# Tuning an antibody Fv against a DUF2693 domain-containing protein

The target was a DUF2693 domain-containing protein, or possibly just one domain of it. Its binding site combined helix, strand and loop surfaces, and the binder was a 230-residue antibody Fv.

Target sequence: MKTLLFKIAHSIKANYSTFSDALKQAWKIIKLRMKMKFINVVFQYKKVDGSIRNAVGTLNVSYESKGGKSVNYSVVNYFDIESNGWRSFKAENLI

Starting Fv: VH: QITLKESGPTLVKPTQTLTLTCTFSGFSADSDKVMLSWIRQPPGKALEWLASIGLGEFTDNNPSLKSRLTVTKDTSKNQVVLTMTNMDPVDTATYYCARVRTLRGYTYMMDVWGQGTLVTVSS VL: DIQMTQSPSSLSTSVGDRVTITCRASQGIYNALAWYQQKPGKAPKLLIYAASKLQSGVASRFSGSGSGTDFTFTISSLQPEDVATYFCQQDFLLPWTFGQGTKLEIK

In silico complex, binder last:
Amino acid sequence: MKTLLFKIAHSIKANYSTFSDALKQAWKIIKLRMKMKFINVVFQYKKVDGSIRNAVGTLNVSYESKGGKSVNYSVVNYFDIESNGWRSFKAENLI
Amino acid sequence: QITLKESGPTLVKPTQTLTLTCTFSGFSADSDKVMLSWIRQPPGKALEWLASIGLGEFTDNNPSLKSRLTVTKDTSKNQVVLTMTNMDPVDTATYYCARVRTLRGYTYMMDVWGQGTLVTVSS
Amino acid sequence: DIQMTQSPSSLSTSVGDRVTITCRASQGIYNALAWYQQKPGKAPKLLIYAASKLQSGVASRFSGSGSGTDFTFTISSLQPEDVATYFCQQDFLLPWTFGQGTKLEIK
């Protein structure tokens, strides 16, 4: 649990002037993922092209996109209900 | 044979705190596929979702009642407890607990309900 | 909050008749809609989930359809034991919300 927090924070720390700010963002990611395990969650993130996605997401879905063993702590995967498919965003871009 | 049963006082006075217990059997509440929810129904009115609790003490409360509601879980006793503060006559309702099963892709089903308990709030 | 508007509020009809009840959501909820039956003094019973899927052990005369904002519940041939209040519920976003119900009676 605290290990995951630090792994996420280290993976995105280059985007922040202090590690404390990276930890705050990592905590937002952990909280969002915990909620998505149980309910549909409304959230926003900045896409790579700079535009904002208003998303409704869940992690309570089929196993298909959870099957890989590689872990990229700087990327957040979620099932996007609007598009009926898996999407991802950079952890530093969660608003 | 899955069962849920609500227990607690049937009469409370205005301003008092209501504590209701849901005792369940026949399933595990230690799954990321299951939540327990509290729902109430005032006489002759629509059902109202109050709160849900899941694995790892995940909880969420109806925002219209948010500071009044606390839900806790005792897995060793197969119990979920609702606490609702500052009761008022408008809170008179039948209170139900229900199992929520989540299916892949969506939240889906309050598939098993307790029989409910009527709580009257009166001087 | 997503409001669920159900119609009619009550319905009186004959055994063997087709019954149709509608439910409208104040915003799109995809197929995240359930239908319940509630008899007087009893807990609700889940009949239909995901708008159109029949819960195990529920008679095939019950059906549901729709997506987005407009949903329909149908009893193909009304039976005496179907006298109850029927209501919809969205489970797309918290707070989960319910329709006011349709009281179904036999003339």

Numbering runs sequentially along each chain and follows no antibody scheme. The target offered hydrophobic side chains at Phe38, Ile39 and Ile81, with hydrogen-bonding partners at Asn40 and Asn60. All structures here were modeled, so read every binding effect as a prediction rather than a measurement. Each step made one replacement in the reference, meaning the best design up to that point.

## Step 1: Heavy-chain F58V

Heavy-chain Phe58, in CDR-H2, lay against target Lys35, Phe38 and Ile39. The F58V variant was predicted to bind about as well as the reference, which stayed in place. Valine touched target Met34 instead, and heavy-chain Asp60 gained a salt bridge to target Lys35, possibly offsetting the loss of the ring.

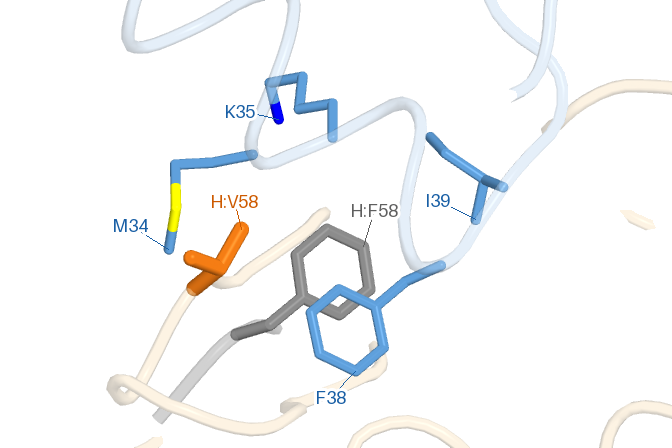
Heavy-chain F58V, with the old side chain in gray, the new one in orange, and target Met34, Lys35, Phe38 and Ile39 in blue. Each close-up shows one of several predicted models, with close polar atoms joined by dashes; only those that persist from model to model count as bonds in the text.

## Step 2: Light-chain F92T

In CDR-L3, light-chain Phe92 contacted target Val56 and Ile81 while its backbone hydrogen-bonded to Asn40. The computed outcome of F92T was a less stable complex, so phenylalanine stayed. Threonine kept the backbone bond but lost the hydrophobic contacts, probably because it was too short to reach them.

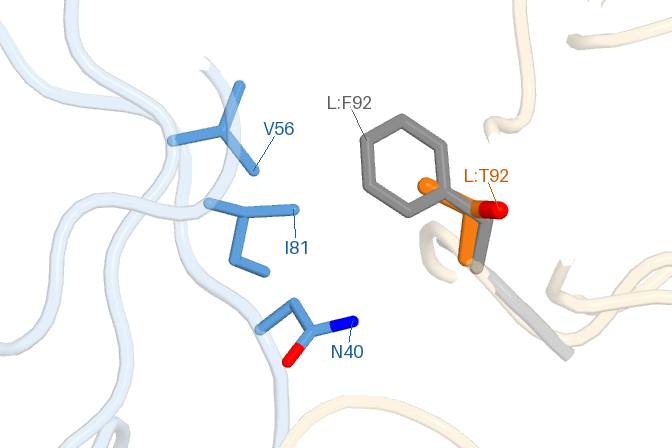
Light-chain F92T beside target Asn40, Val56 and Ile81.

## Step 3: Heavy-chain M35L

Heavy-chain Met35, in CDR-H1, rested against target Phe38. With M35L in the binder, predicted affinity held, and the reference was unchanged. Leucine met the same ring, and heavy-chain Tyr108 gained a hydrogen bond to that residue's backbone. Either medium-sized hydrophobic side chain seemed adequate here.

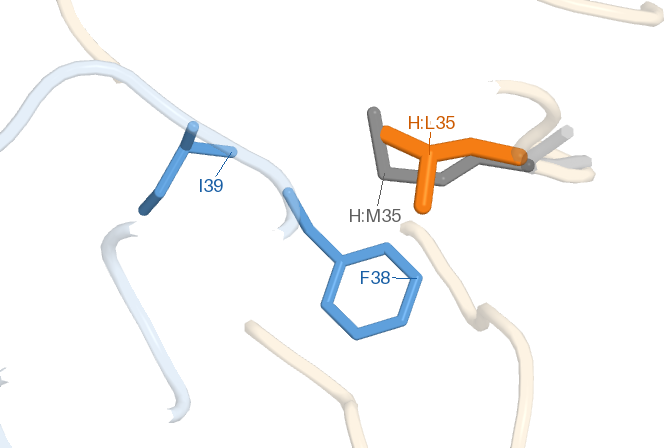
Heavy-chain M35L with target Phe38 and Ile39.

## Step 4: Heavy-chain T102V

Heavy-chain Thr102, in CDR-H3, both touched and hydrogen-bonded to target Asn60. The T102V variant was predicted to bind more tightly and became the reference.

Valine stayed against Asn60 without the hydrogen bond. It has nearly threonine's shape, with a methyl in place of the hydroxyl. A hydroxyl must shed water to enter an interface, and its bond here may not have repaid that cost.

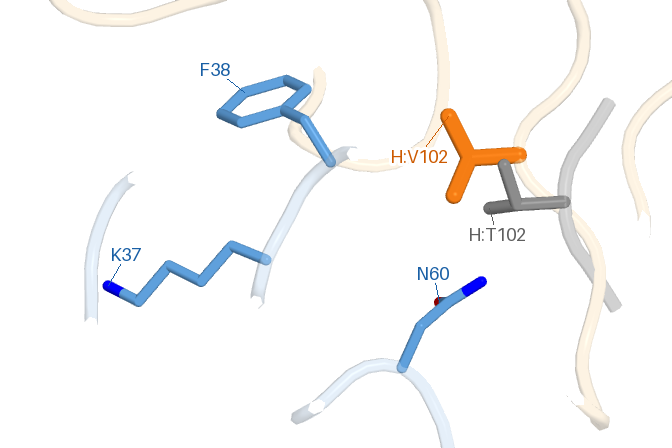
Heavy-chain T102V near target Lys37, Phe38 and Asn60.

## Step 5: Heavy-chain E57D

Heavy-chain Glu57, in CDR-H2, had no persistent contact with the target. E57D left the modeled complex about as stable as before and was not kept. Aspartate made no lasting contact either, so shortening the side chain while preserving its charge presumably disturbed little.

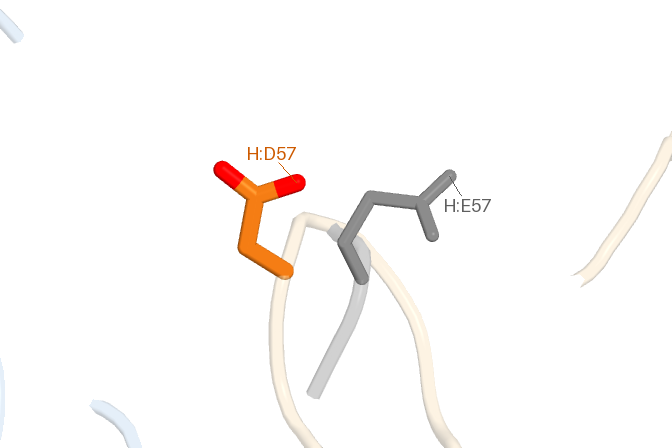
Heavy-chain E57D, with no target residue near enough to show.

## Step 6: Heavy-chain Y106D

Heavy-chain Tyr106, in CDR-H3, leaned on target Phe79 and Ile81 and bonded through its backbone to Asn40. When Y106D went in, predicted affinity fell, and the replacement was dropped.

Aspartate traded those contacts for a backbone-to-backbone hydrogen bond with target Asn60, while heavy-chain Tyr108 lost its bond to the target's Asn40 backbone. Either removing the ring or placing a charge near a hydrophobic surface could have been responsible.

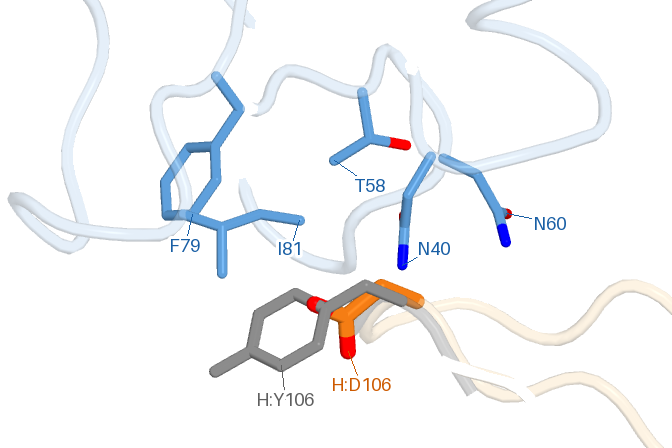
Heavy-chain Y106D among target Asn40, Thr58, Asn60, Phe79 and Ile81.

## Step 7: Heavy-chain L103T

Heavy-chain Leu103, also in CDR-H3, reached target Asn60 through a backbone hydrogen bond. The L103T variant was expected to bind about as well as the reference and was not adopted. Threonine had no consistent target contact, suggesting that neither the bond nor the leucine side chain contributed much.

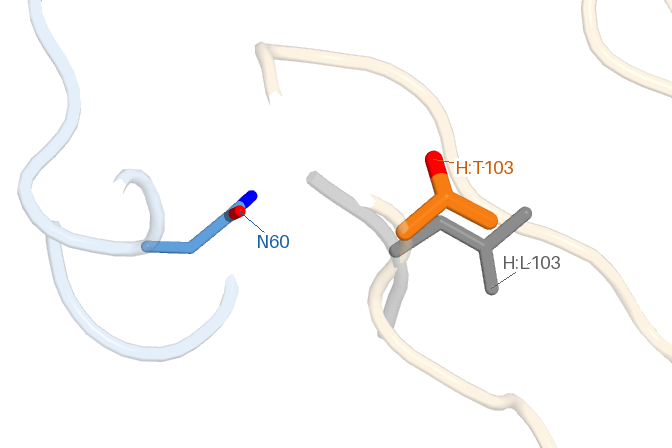
Heavy-chain L103T next to target Asn60.

## Step 8: Heavy-chain Y106A

Y106A removed the heavy-chain Tyr106 ring, which sat against target Phe79 and Ile81 while its backbone bonded to Asn40. The computed stability of the complex was essentially unchanged, and tyrosine stayed.

Like aspartate, alanine switched to a backbone bond with target Asn60. Heavy-chain Tyr108 lost its hydrogen bonding to target Asn40, while heavy-chain Val102 gained contact with target Phe38. Since the ring was dispensable here, charge became the likelier explanation for the aspartate result.

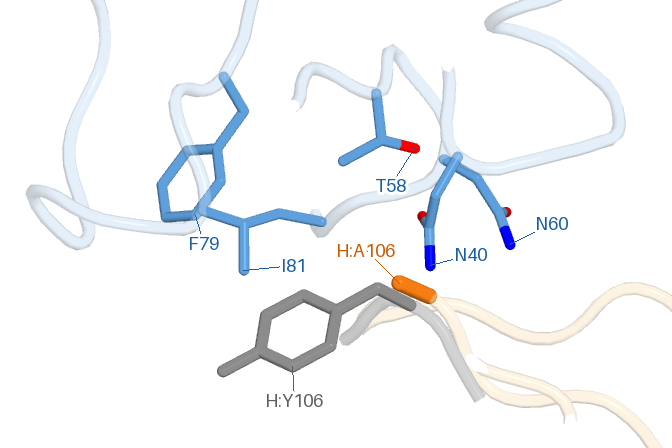
Heavy-chain Y106A among target Asn40, Thr58, Asn60, Phe79 and Ile81.

## Step 9: Heavy-chain R104T

Heavy-chain Arg104, in CDR-H3, only grazed target Asn60 and Ser62. With R104T in place, predicted affinity held, so the reference stood. Threonine brushed Asn60, and heavy-chain Lys33 gained a hydrogen bond to that same target residue. Arginine's length and charge apparently added little at this edge.

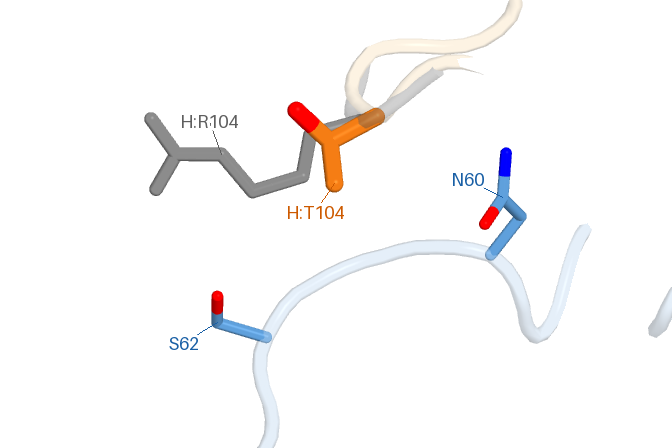
Heavy-chain R104T with target Asn60 and Ser62.

## Step 10: Light-chain Y30F

Light-chain Tyr30, in CDR-L1, sat against target Ile81. The Y30F variant was predicted to bind about as tightly as the reference and was not carried forward. Phenylalanine contacted target Ile81 and Glu82, which suggested that the ring could hold its place without a hydroxyl.

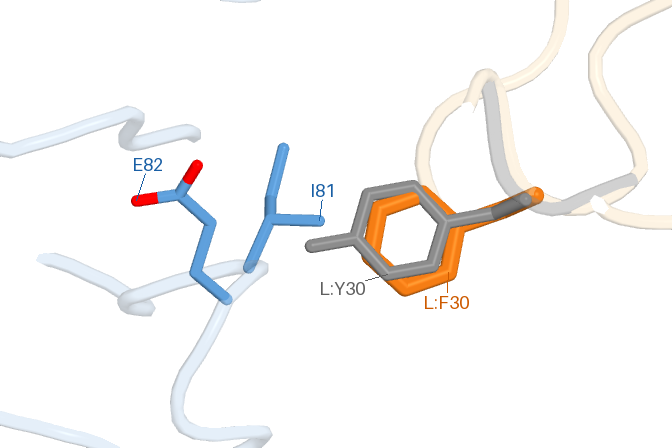
Light-chain Y30F beside target Ile81 and Glu82.

## Step 11: Light-chain L94T

Light-chain Leu94, in CDR-L3, contacted target Ile39. The predicted outcome of L94T was a more stable complex, and it joined heavy-chain T102V in the reference.

Threonine still touched Ile39, and heavy-chain Asp60 now reached that target residue too. The smaller side chain may have let both antibody chains settle more closely around the isoleucine.

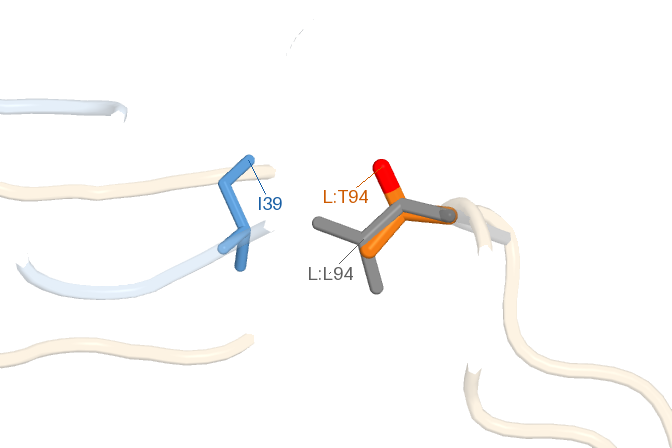
Light-chain L94T with target Ile39.

## Step 12: Heavy-chain E57D

In the updated reference, heavy-chain Glu57 made glancing contact with target Met34. When E57D was put into this background, predicted affinity again held, and glutamate stayed. Aspartate skimmed Met34 in the same way, consistent with a peripheral position where either acid would do.

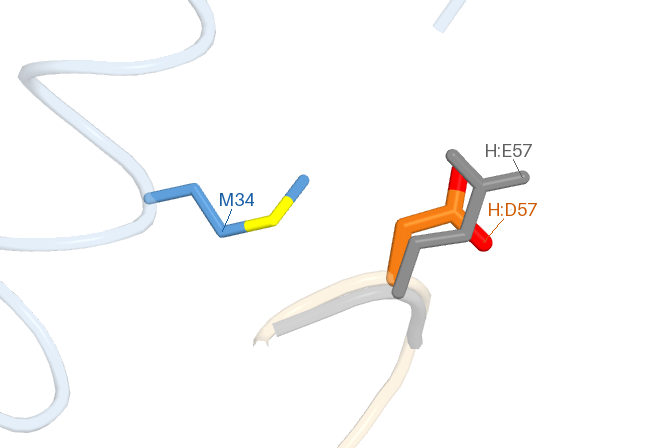
Heavy-chain E57D near target Met34.

## Step 13: Heavy-chain Y108H

Heavy-chain Tyr108, in CDR-H3, lay against target Phe38 and hydrogen-bonded to the backbones of Phe38 and Asn40, as well as to the Asn40 side chain. The Y108H variant was predicted to bind more tightly and became the reference.

Histidine kept only the bond to the Phe38 backbone. Heavy-chain Val102 gained contact with target Phe38, light-chain Phe92 exchanged side-chain contact with target Val56 for Asn40, and heavy-chain Leu103 lost its bond to target Asn60. The smaller ring may have let its neighbors fit better, though the contacts alone did not explain the gain.

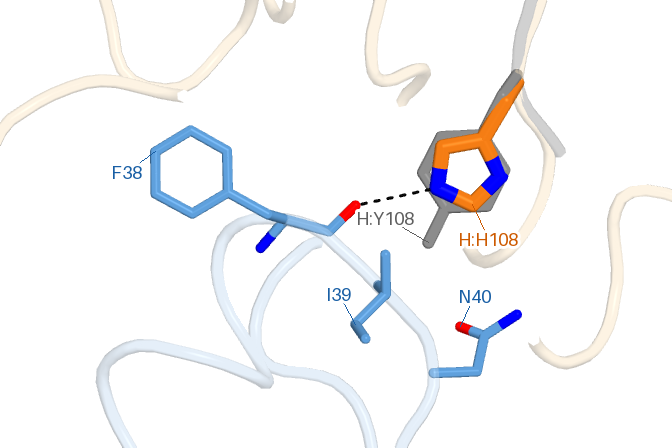
Heavy-chain Y108H alongside target Phe38, Ile39 and Asn40.

## Step 14: Light-chain T94W

Light-chain Thr94 rested on target Ile39. T94W destabilized the modeled complex, so threonine was retained. Tryptophan still touched Ile39 but found no new partner. Its bulk probably hindered the fit, in line with threonine also outperforming the larger leucine.

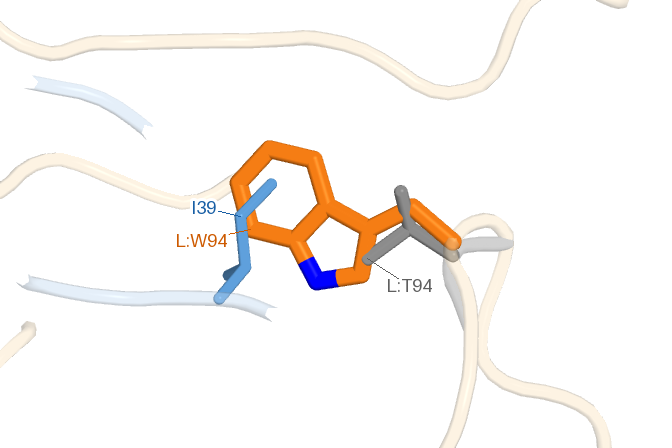
Light-chain T94W beside target Ile39.

## Step 15: Light-chain F92L

Light-chain Phe92 now lay against target Asn40 and Ile81, with its backbone still bonded to Asn40. With F92L in the binder, predicted affinity fell sharply, and the replacement was rejected.

Leucine kept only the backbone bond. Although light-chain Tyr30 gained contact with target Glu82, heavy-chain Phe58 lost target Met34, heavy-chain Val102 lost target Phe38, and light-chain Thr94 lost target Ile39. Taken with the threonine result, this suggested that the aromatic ring helped seat the wider interface and that hydrophobicity alone was insufficient.

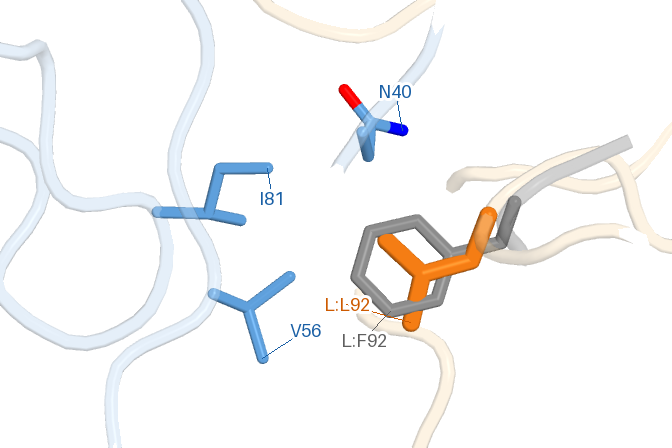
Light-chain F92L with target Asn40, Val56 and Ile81.

## Step 16: Heavy-chain L55T

Heavy-chain Leu55, in CDR-H2, made only faint contact with target Phe38. The L55T variant was expected to bind about as well as the reference and was set aside. Threonine grazed target Met34 and Phe38, probably too lightly for its added polarity to matter.

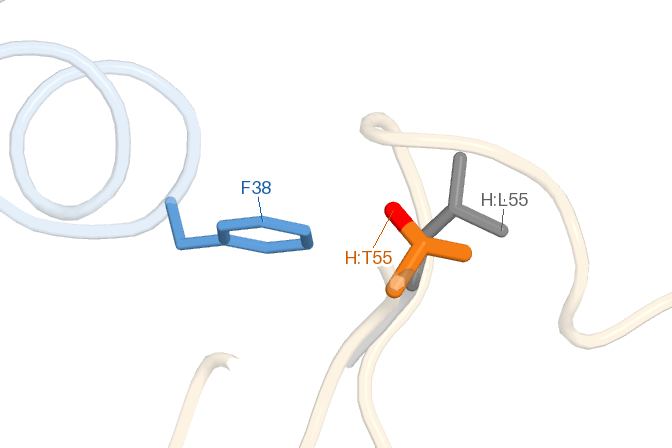
Heavy-chain L55T near target Phe38.

## Step 17: Heavy-chain L55I

L55I moved the branch point of heavy-chain Leu55, the side chain that just brushed target Phe38. The computed stability of the complex stayed about the same, and leucine remained. Isoleucine made fuller contact with Phe38, but as threonine had also suggested, this position seemed to have little influence.

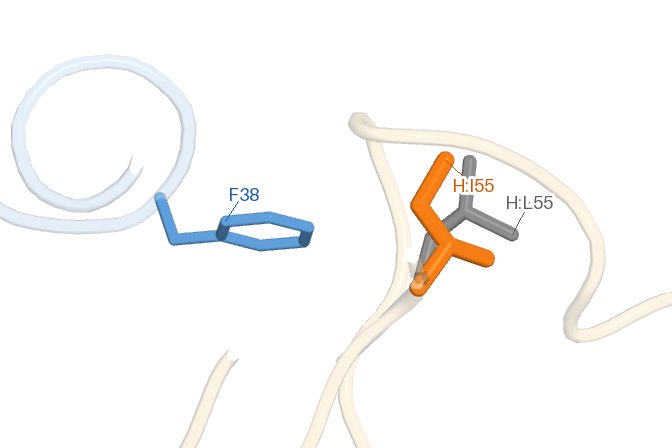
Heavy-chain L55I with target Phe38.

## The final design and what the target wanted

The best design carried heavy-chain T102V and Y108H together with light-chain L94T. It was predicted to bind far better than the starting Fv, and its interface was modeled with confidence.

Final Fv: VH: QITLKESGPTLVKPTQTLTLTCTFSGFSADSDKVMLSWIRQPPGKALEWLASIGLGEFTDNNPSLKSRLTVTKDTSKNQVVLTMTNMDPVDTATYYCARVRVLRGYTHMMDVWGQGTLVTVSS VL: DIQMTQSPSSLSTSVGDRVTITCRASQGIYNALAWYQQKPGKAPKLLIYAASKLQSGVASRFSGSGSGTDFTFTISSLQPEDVATYFCQQDFLTPWTFGQGTKLEIK

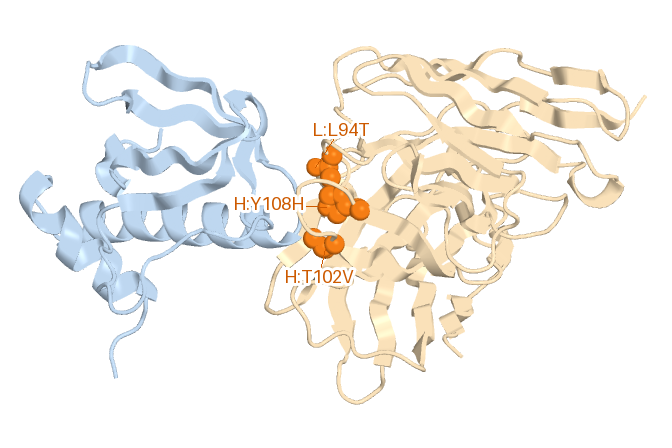
The whole final complex, with the target in pale blue, the binder in pale orange, and side chains that differ from the start as orange spheres.

The predictions favored a binder that surrounded target Phe38 and Ile39, covered Ile81, and used its own backbone to hydrogen-bond to Asn40 and Asn60. Heavy-chain Asp32, Met35, Phe58 and Val102 lined target Phe38, while heavy-chain Phe58 and Asp60 joined light-chain Thr94 at target Ile39. The clearest preference was for an aromatic ring at light-chain position 92, where phenylalanine spanned target Asn40 and Ile81.

Elsewhere the models favored compact side chains: nonpolar valine at heavy-chain 102, histidine bonding to the target's Phe38 backbone at heavy-chain 108, and threonine at light-chain 94. Heavy-chain positions 35, 55, 57, 58, 103 and 104 and light-chain position 30 tolerated the replacements tried. The changes to avoid, by these predictions, were removing the ring at light-chain 92, adding bulk at light-chain 94, and putting a negative charge at heavy-chain 106.